Client: Our target is a bacterial four helix bundle protein. The helical site mixes many arginines with a few acidic residues and a hydrophobic patch, so an antibody Fv has to accommodate both charged and oily surfaces.

Target sequence: MRNAVLQLPDQRTTSEERKVLRAAIRQLDRVEIYLAAVAYMQLDDRAAQRSIRQLRADVDGLKRHLAALRAGTGS

Starting Fv: VH: QVQLQESGPGLVKPSQTLSLSCTVSGGSISSGFYLWSWIRQYPGKGLEWIGYIAIGGLTKYNPSLKSRITISQHTSENQFSLKLNSVTVADTAVYYCARIEILGDGYFALDIWGQGTMVTVSS VL: QSVLTQPPSASGSPGQSVTISCTGTSSNIGEDDDVSWYQHHPGKAPKLIISEVNKRPSGVPDRFSGSKSGNTASLTVSGLQAEDEAEYYCSSYDEGIIIVFGGGTKLTVL

Co-folded model of the target and the binder:
Amino acid sequence: MRNAVLQLPDQRTTSEERKVLRAAIRQLDRVEIYLAAVAYMQLDDRAAQRSIRQLRADVDGLKRHLAALRAGTGS
Amino acid sequence: QVQLQESGPGLVKPSQTLSLSCTVSGGSISSGFYLWSWIRQYPGKGLEWIGYIAIGGLTKYNPSLKSRITISQHTSENQFSLKLNSVTVADTAVYYCARIEILGDGYFALDIWGQGTMVTVSS
Amino acid sequence: QSVLTQPPSASGSPGQSVTISCTGTSSNIGEDDDVSWYQHHPGKAPKLIISEVNKRPSGVPDRFSGSKSGNTASLTVSGLQAEDEAEYYCSSYDEGIIIVFGGGTKLTVL
Repeated sequence: MRNAVLQLPDQRTTSEERKVLRAAIRQLDRVEIYLAAVAYMQLDDRAAQRSIRQLRADVDGLKRHLAALRAGTGS
Repeated sequence: QVQLQESGPGLVKPSQTLSLSCTVSGGSISSGFYLWSWIRQYPGKGLEWIGYIAIGGLTKYNPSLKSRITISQHTSENQFSLKLNSVTVADTAVYYCARIEILGDGYFALDIWGQGTMVTVSS
Repeated sequence: QSVLTQPPSASGSPGQSVTISCTGTSSNIGEDDDVSWYQHHPGKAPKLIISEVNKRPSGVPDRFSGSKSGNTASLTVSGLQAEDEAEYYCSSYDEGIIIVFGGGTKLTVL
């Protein structure tokens, strides 16, 4: 099995990359609101309920990671 | 036709907790997909967003106030509330509640506001 | 100090047009960001008059219009009437705070 590792020489993100990170964080904020609403609907589907709880945790984690990436480029 | 009305004490002493309620009439706090928000305004100054609560209890707060704020839903009374701990004179403001429709086209647009309630923090 | 920058005042004579600016920073009023405008007569509830940069809610006269260029949004009030005398606030998404406002512009009809 072959793994490819791509290493970029410049670790700084560009102004355009910062704009994309900002837009992604904004959309994740909206997704978080929708997932809370779906969780509140008390769907009669235990697999869906488990998936919703996991996805809410993953969205929260991803938002933190993207925010950290964007804040690192602000210096 | 949905209406919002703030209620609570107009005078609070320093170091106490400010508690406000917003009553929703002409609609249900649990119907549709809305955010329920608090905003404040100092006399002669701009508006400051305090936070919102979504159905199911998801809250977001302005980072400048986050450590002192609790926003809660009270679905059976068709209300949501604000608690602001450890108030000072700097928290003197007109406090508004407002609604955001999440499924609409307004990205965080506050489409319905209450009339506001003046809260003075004074010894 | 507000996050979004507005002129503190504006004025015009009846029938004229006035434009109020709202300038953001790198964390708000971006290319994809909506801008909202609120009209506030003191003692009354604020009223949403523009959403999504340039959309008027039902019941808002078409003499109110909005636009955005770069990180600056503009509200234009044409055909000024006495009842337009009010405070006007812009609002936008902000990456760190979520919802931010301008400092407000007091519009005087001369």

Consultant: All structures and binding effects here are inferred by computation, not observed. Numbering is sequential along each chain; binder residues carry VH or VL, and unlabelled residues are the target's. Initially, VH covers I33, Y34, A37 and Y40, while VL faces R22, R26, D29 and R70. Each variant is compared with the template, the best design so far.

Client: What happens with VL S26A and VL S27A?

Consultant: The variant underperforms in silico. These CDR-L1 serines make backbone hydrogen bonds with R70 and R22, respectively; with alanines, no reliable pose emerges. The hydroxyls may support the loop's shape.

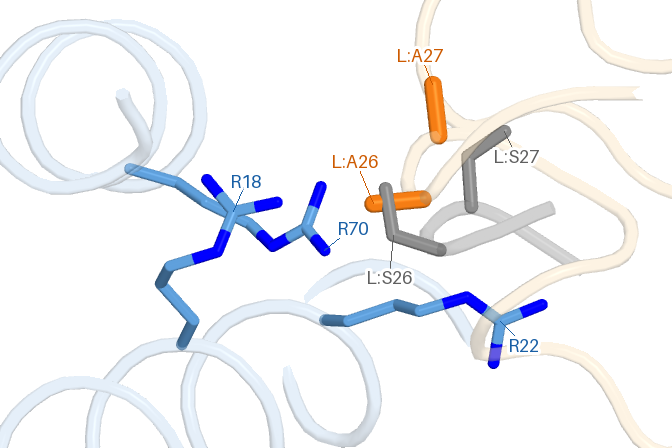
VL S26A and VL S27A near R18, R22 and R70, with old side chains gray, new ones orange and target residues blue. In every panel, a dashed line is a polar contact in that particular model; a bond that most other predictions lack is treated as absent in the text.

Client: And VH G32A with VL Y93R?

Consultant: Predicted affinity is higher, and both enter the template. In CDR-L3, VL Y93 lies against R26 and hydrogen-bonds to D29; arginine makes a salt bridge with D29 and a backbone hydrogen bond with R22. VH A32 grazes the hydrophobic patch, and VH D105 gains backbone hydrogen bonds with R26 and Q27. Charge pairing plausibly helps, though neither substitution is isolated.

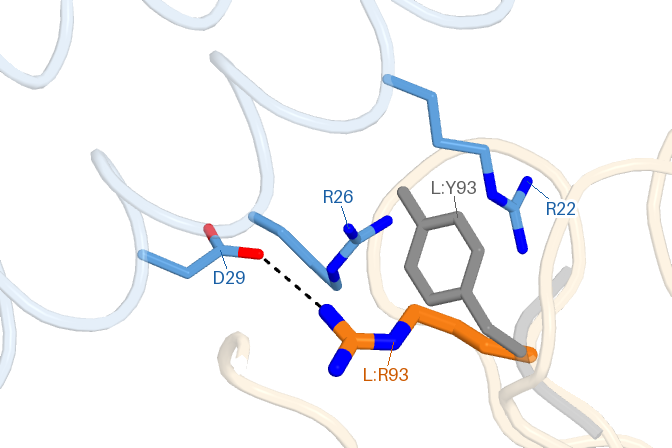
VL Y93R with R22, R26 and D29, the old binder overlaid on the new pose.

Client: What about VL N28M and VL I97N?

Consultant: They are expected to hurt. Methionine gives up a faint R22 contact, while the new asparagine only brushes I25, R26 and D29. VH D105 loses both hydrogen bonds, perhaps outweighing salt bridges gained elsewhere.

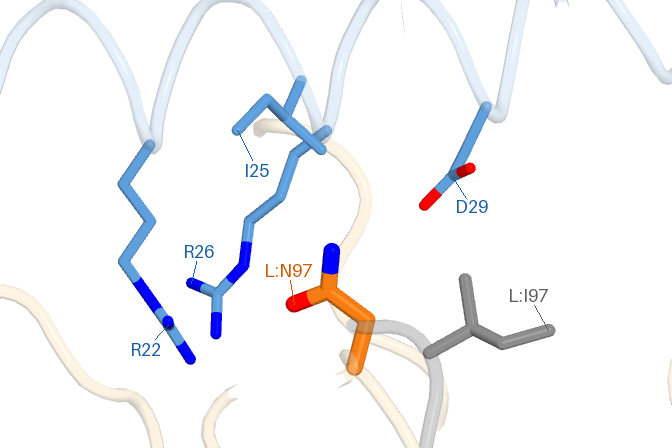
VL I97N with R22, I25, R26 and D29.

Client: Suppose we combine VL S27D with VL R93Y?

Consultant: That is predicted to bind more weakly. Aspartate adds a salt bridge with R70, but tyrosine reduces the D29 salt bridge to a hydrogen bond. This suggests D29 prefers a positive partner.

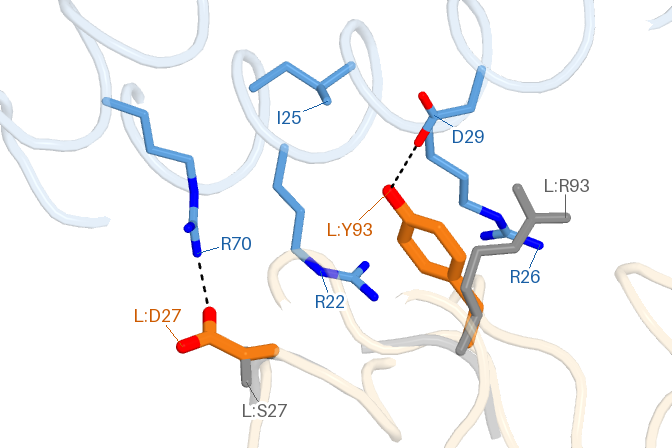
VL S27D and VL R93Y with R22, R26, D29 and R70, the old binder overlaid on the new pose.

Client: How do VH I55L and VL N54S fare?

Consultant: They outperform the template in silico and are carried forward. Leucine in CDR-H2 keeps isoleucine's packing against Y40 but loses A37, and VL position 54 has no stable contact either way. The contacts leave the gain unexplained.

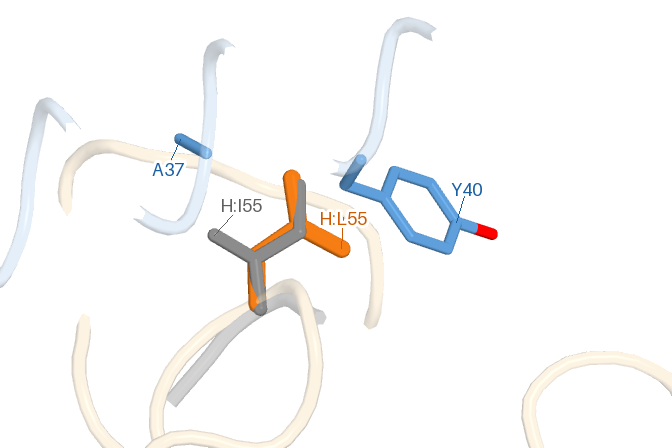
VH I55L beside A37 and Y40.

Client: What of VH Y52R with VH Y107K?

Consultant: Predicted affinity is much lower. The tyrosines graze I33 and rest against R26, respectively; their replacements yield no dependable pose. Positive charge probably suits neither a hydrophobic nor an arginine neighbor.

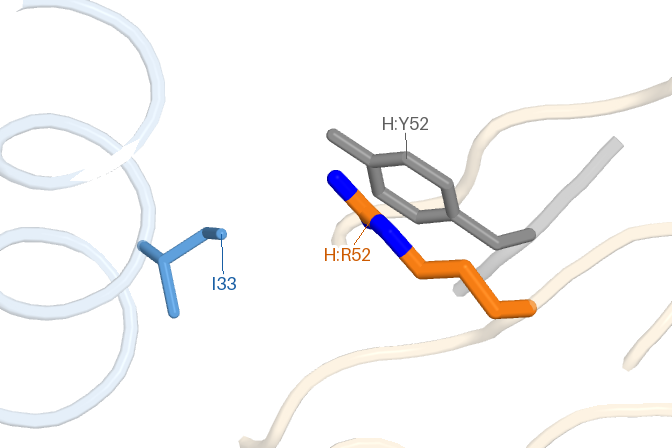
VH Y52R near I33.

Client: And VH G106S with VL R93S?

Consultant: This is expected to be a weaker binder. VL S93 hydrogen-bonds to R22, but the D29 salt bridge is gone. In CDR-H3, VH S106 retains only glycine's light touch on R30, and VH D105 loses its hydrogen bonds. Either substitution could be responsible.

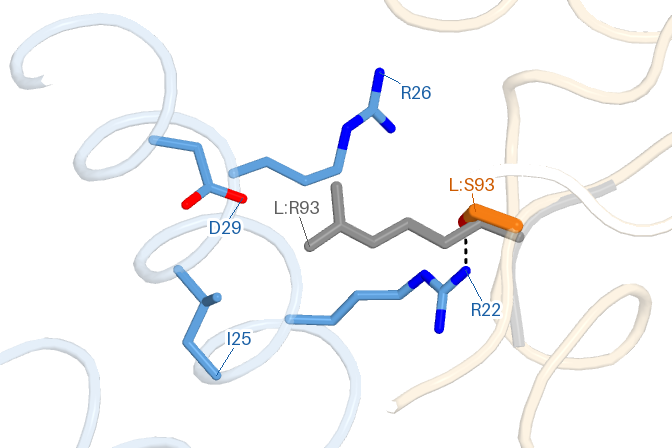
VL R93S with R22, R26 and D29.

Client: What do VH F108L and VL V35I do?

Consultant: The variant is predicted to bind more tightly and becomes the template. Phenylalanine skims I33, whereas neither new residue steadily touches the target. VL E31 shifts its salt bridge from R22 to R18, and VL E95 picks up R22, so the benefit may be indirect.

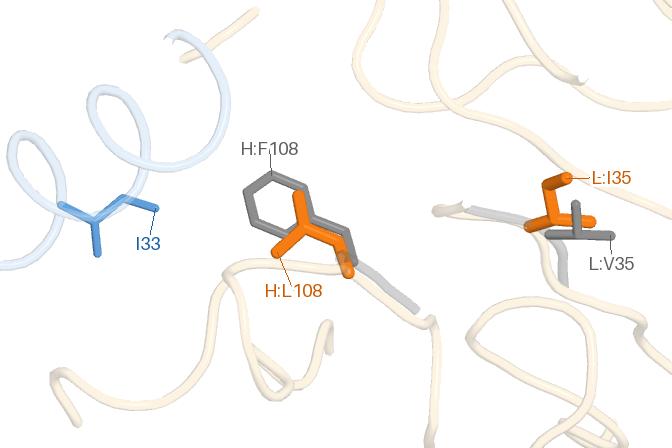
VH F108L and VL V35I, with I33.

Client: How about VL E31Y and VL D32T?

Consultant: They are expected to hurt badly. VL E31 forms salt bridges with R18 and R70, and VL D32 with R22 and R26. Tyrosine merely rests against R22, and threonine has no lasting contact. Neutral side chains probably leave this arginine cluster poorly compensated.

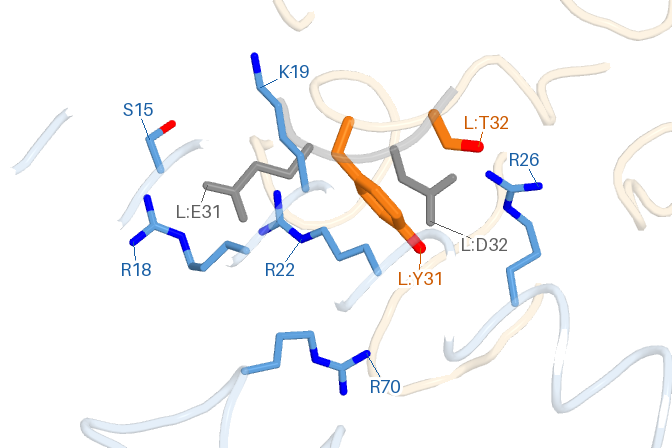
VL E31Y and VL D32T among R18, R22, R26 and R70.

Client: And VH G106N with VH Y107R?

Consultant: That underperforms severely in silico. Asparagine loses glycine's light contacts, and arginine abandons tyrosine's packing on R26, only brushing R30. The VH D105 hydrogen bonds and the salt bridge from VH K60 to E32 also go. Repulsion or a distorted loop could explain it.

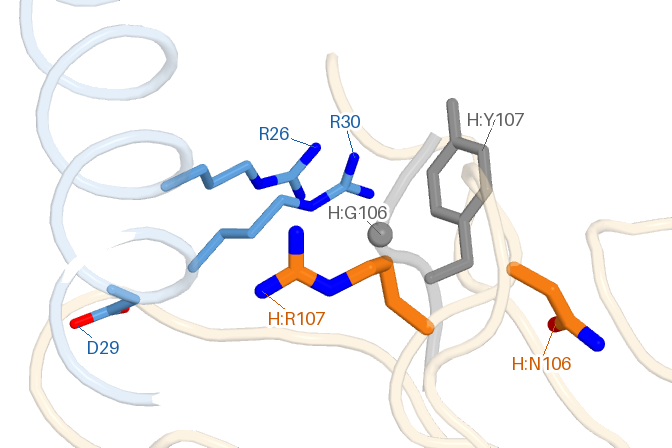
VH G106N and VH Y107R with R26, D29 and R30, the old binder overlaid on the new pose.

Client: What follows from VL E31K and VL D32G?

Consultant: A far weaker binder is expected. The acids that pair with R18, R22, R26 and R70 are removed, and no credible pose remains. Lysine likely adds repulsion, while glycine may loosen the loop.

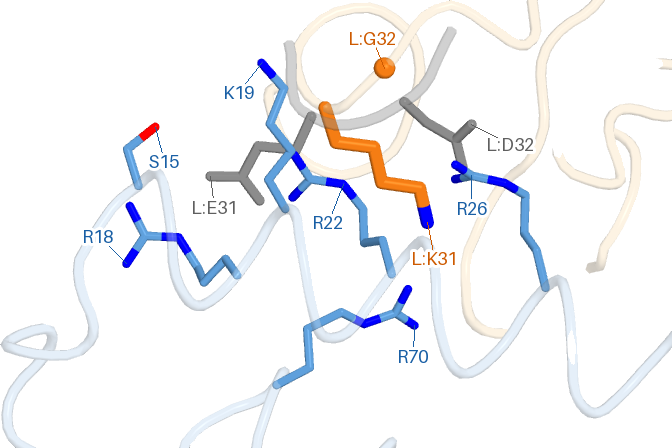
VL E31K and VL D32G among R18, R22, R26 and R70.

Client: What about VH Y52V with VH L55P?

Consultant: Predicted affinity falls sharply. Valine loses the slight I33 contact, and proline trades leucine's Y40 packing for glancing contacts with I33, A36 and A37. Proline may also strain CDR-H2.

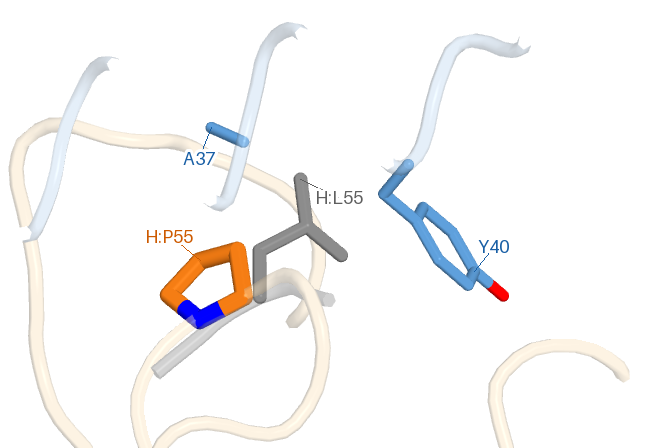
VH L55P near A37 and Y40.

Client: And VH Y52L with VH L58V?

Consultant: These are predicted to bind much more weakly. VH L58 sits against E32, I33 and A36, while valine just grazes E32, A36 and R56, apparently too short to fill that space. VH L52 also loses touch with I33.

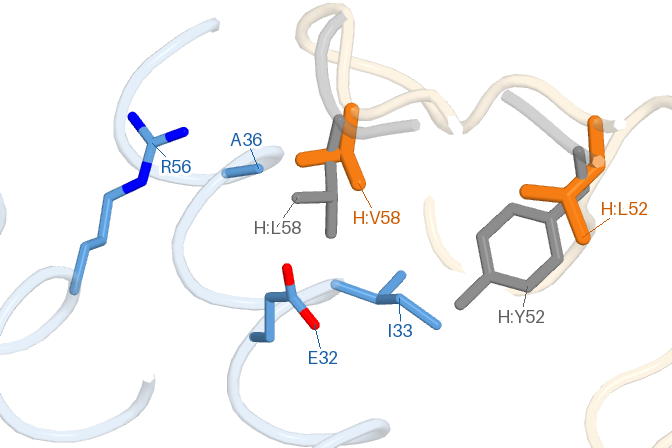
VH L58V and VH Y52L with E32, I33, A36 and R56.

Client: How does VH Y52W with VL D32N compare?

Consultant: It underperforms in silico. Asparagine still lies against R22 but loses the salt bridges with R22 and R26, suggesting that charge matters beyond shape. Tryptophan, despite its size, makes no steady target contact.

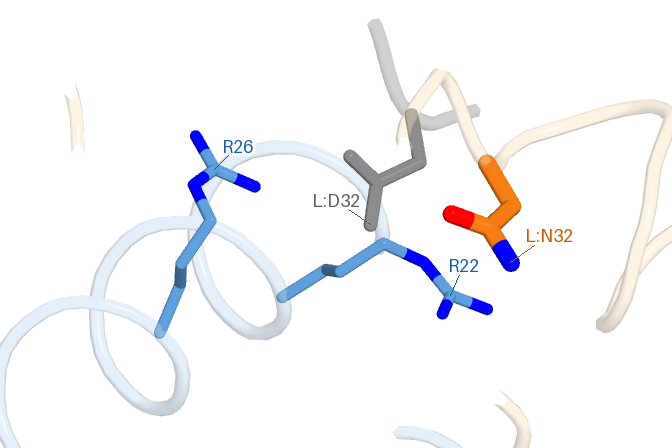
VL D32N beside R22 and R26.

Client: Consider VH F33Y with VH Y107E.

Consultant: The pair is expected to hurt greatly. VH Y33 preserves the packing on Y34. Glutamate swaps packing on R26 for a salt bridge, while VH D105 loses its hydrogen bonds. Since both charge signs fare poorly at VH 107, the aromatic ring may be what counts.

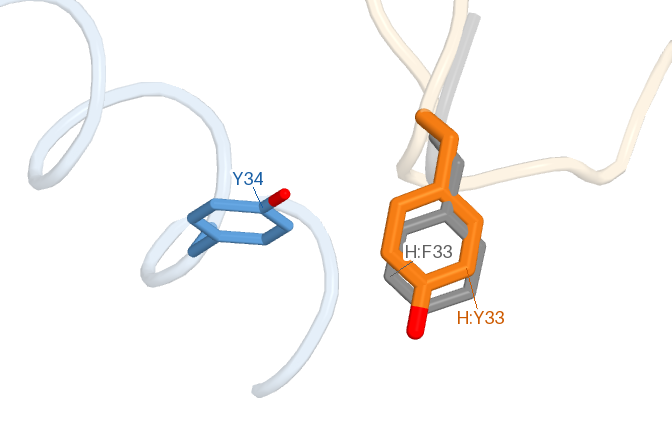
VH F33Y beside Y34.

Client: What about VH A32S and VL N28D?

Consultant: Predicted affinity is lower. Serine packs against Y34, which alanine only grazes, but VH F33 loses its contact there, possibly a poor exchange. Aspartate, like asparagine, just brushes R22 and gains no salt bridge.

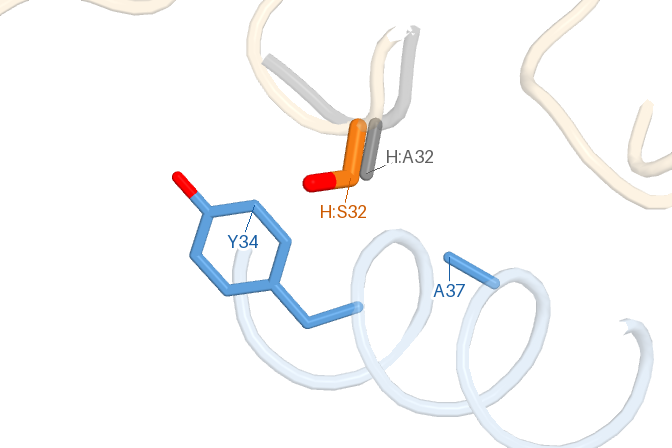
VH A32S near Y34 and A37.

Client: And VL E31D with VL E95W?

Consultant: A weaker binder is expected. The shorter acid keeps its R18 salt bridge but loses R70. Tryptophan spreads over L21, R22, I25 and R70, yet forfeits glutamate's salt bridges with R22 and R70. Extra packing seemingly fails to repay the lost charge pairs.

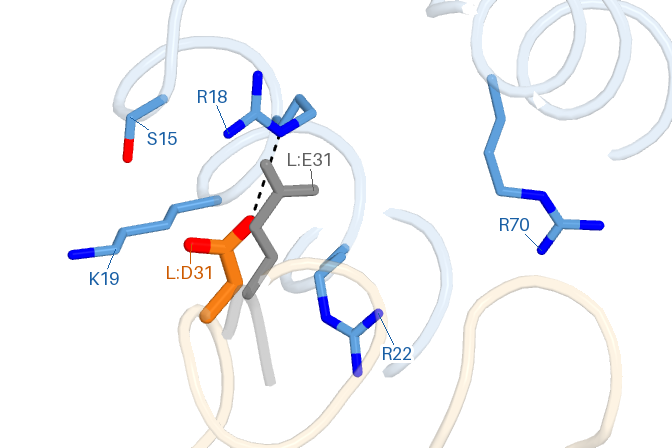
VL E31D with R18, K19, R22 and R70.

Client: What happens with VH I102R and VL E31D?

Consultant: The variant is predicted to bind far more weakly. This time aspartate keeps both salt bridges, though not the packing against R18 and K19. Arginine loses isoleucine's contact with I33, and VH D105 loses its hydrogen bonds. Charge at the hydrophobic patch is the likelier cause.

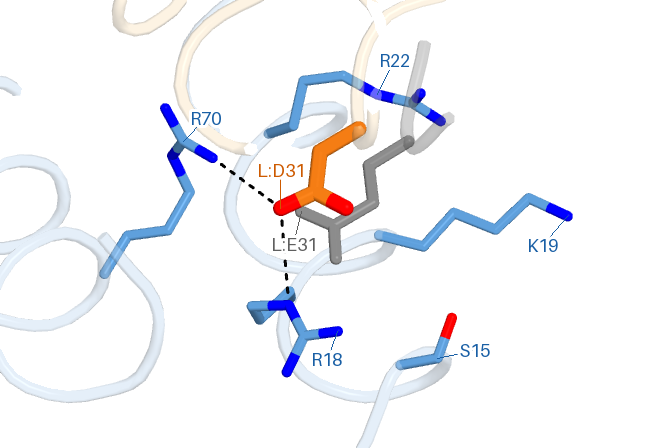
VL E31D among R18, K19, R22 and R70.

Client: Which design is best overall?

Consultant: The template carrying VH G32A, VH I55L, VH F108L, VL V35I, VL N54S and VL Y93R. It is predicted to bind far more tightly than the start, with a confidently modelled interface.

Final Fv: VH: QVQLQESGPGLVKPSQTLSLSCTVSGGSISSAFYLWSWIRQYPGKGLEWIGYIALGGLTKYNPSLKSRITISQHTSENQFSLKLNSVTVADTAVYYCARIEILGDGYLALDIWGQGTMVTVSS VL: QSVLTQPPSASGSPGQSVTISCTGTSSNIGEDDDISWYQHHPGKAPKLIISEVSKRPSGVPDRFSGSKSGNTASLTVSGLQAEDEAEYYCSSRDEGIIIVFGGGTKLTVL

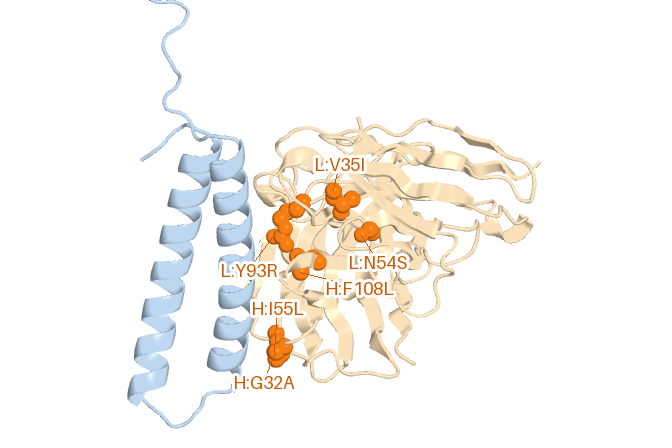
The final complex, with the target pale blue, the binder pale orange and side chains that differ from the start as orange spheres.

Client: So what does this target want from a binder?

Consultant: The predictions favor acids at VL 31, 32 and 95, facing R18, R22, R26 and R70. They favor positive partners for the target's acids: VL R93 for D29, and VH K60 for D29 and E32. The hydrophobic patch suits nonpolar side chains, with VH L35, VH L58 and VH I102 on I33, VH F33 on Y34 and VH L55 on Y40. They also favor VH Y107 against R26, and a CDR-H3 shape that preserves the VH D105 backbone hydrogen bonds.

Because substitutions come in pairs, individual blame is uncertain. Still, the predictions argue against neutralizing or reversing the VL acids, charging VH 102 or 107, shortening VH L58, placing proline at VH 55, or replacing VH Y52 or the serines at VL 26 and 27.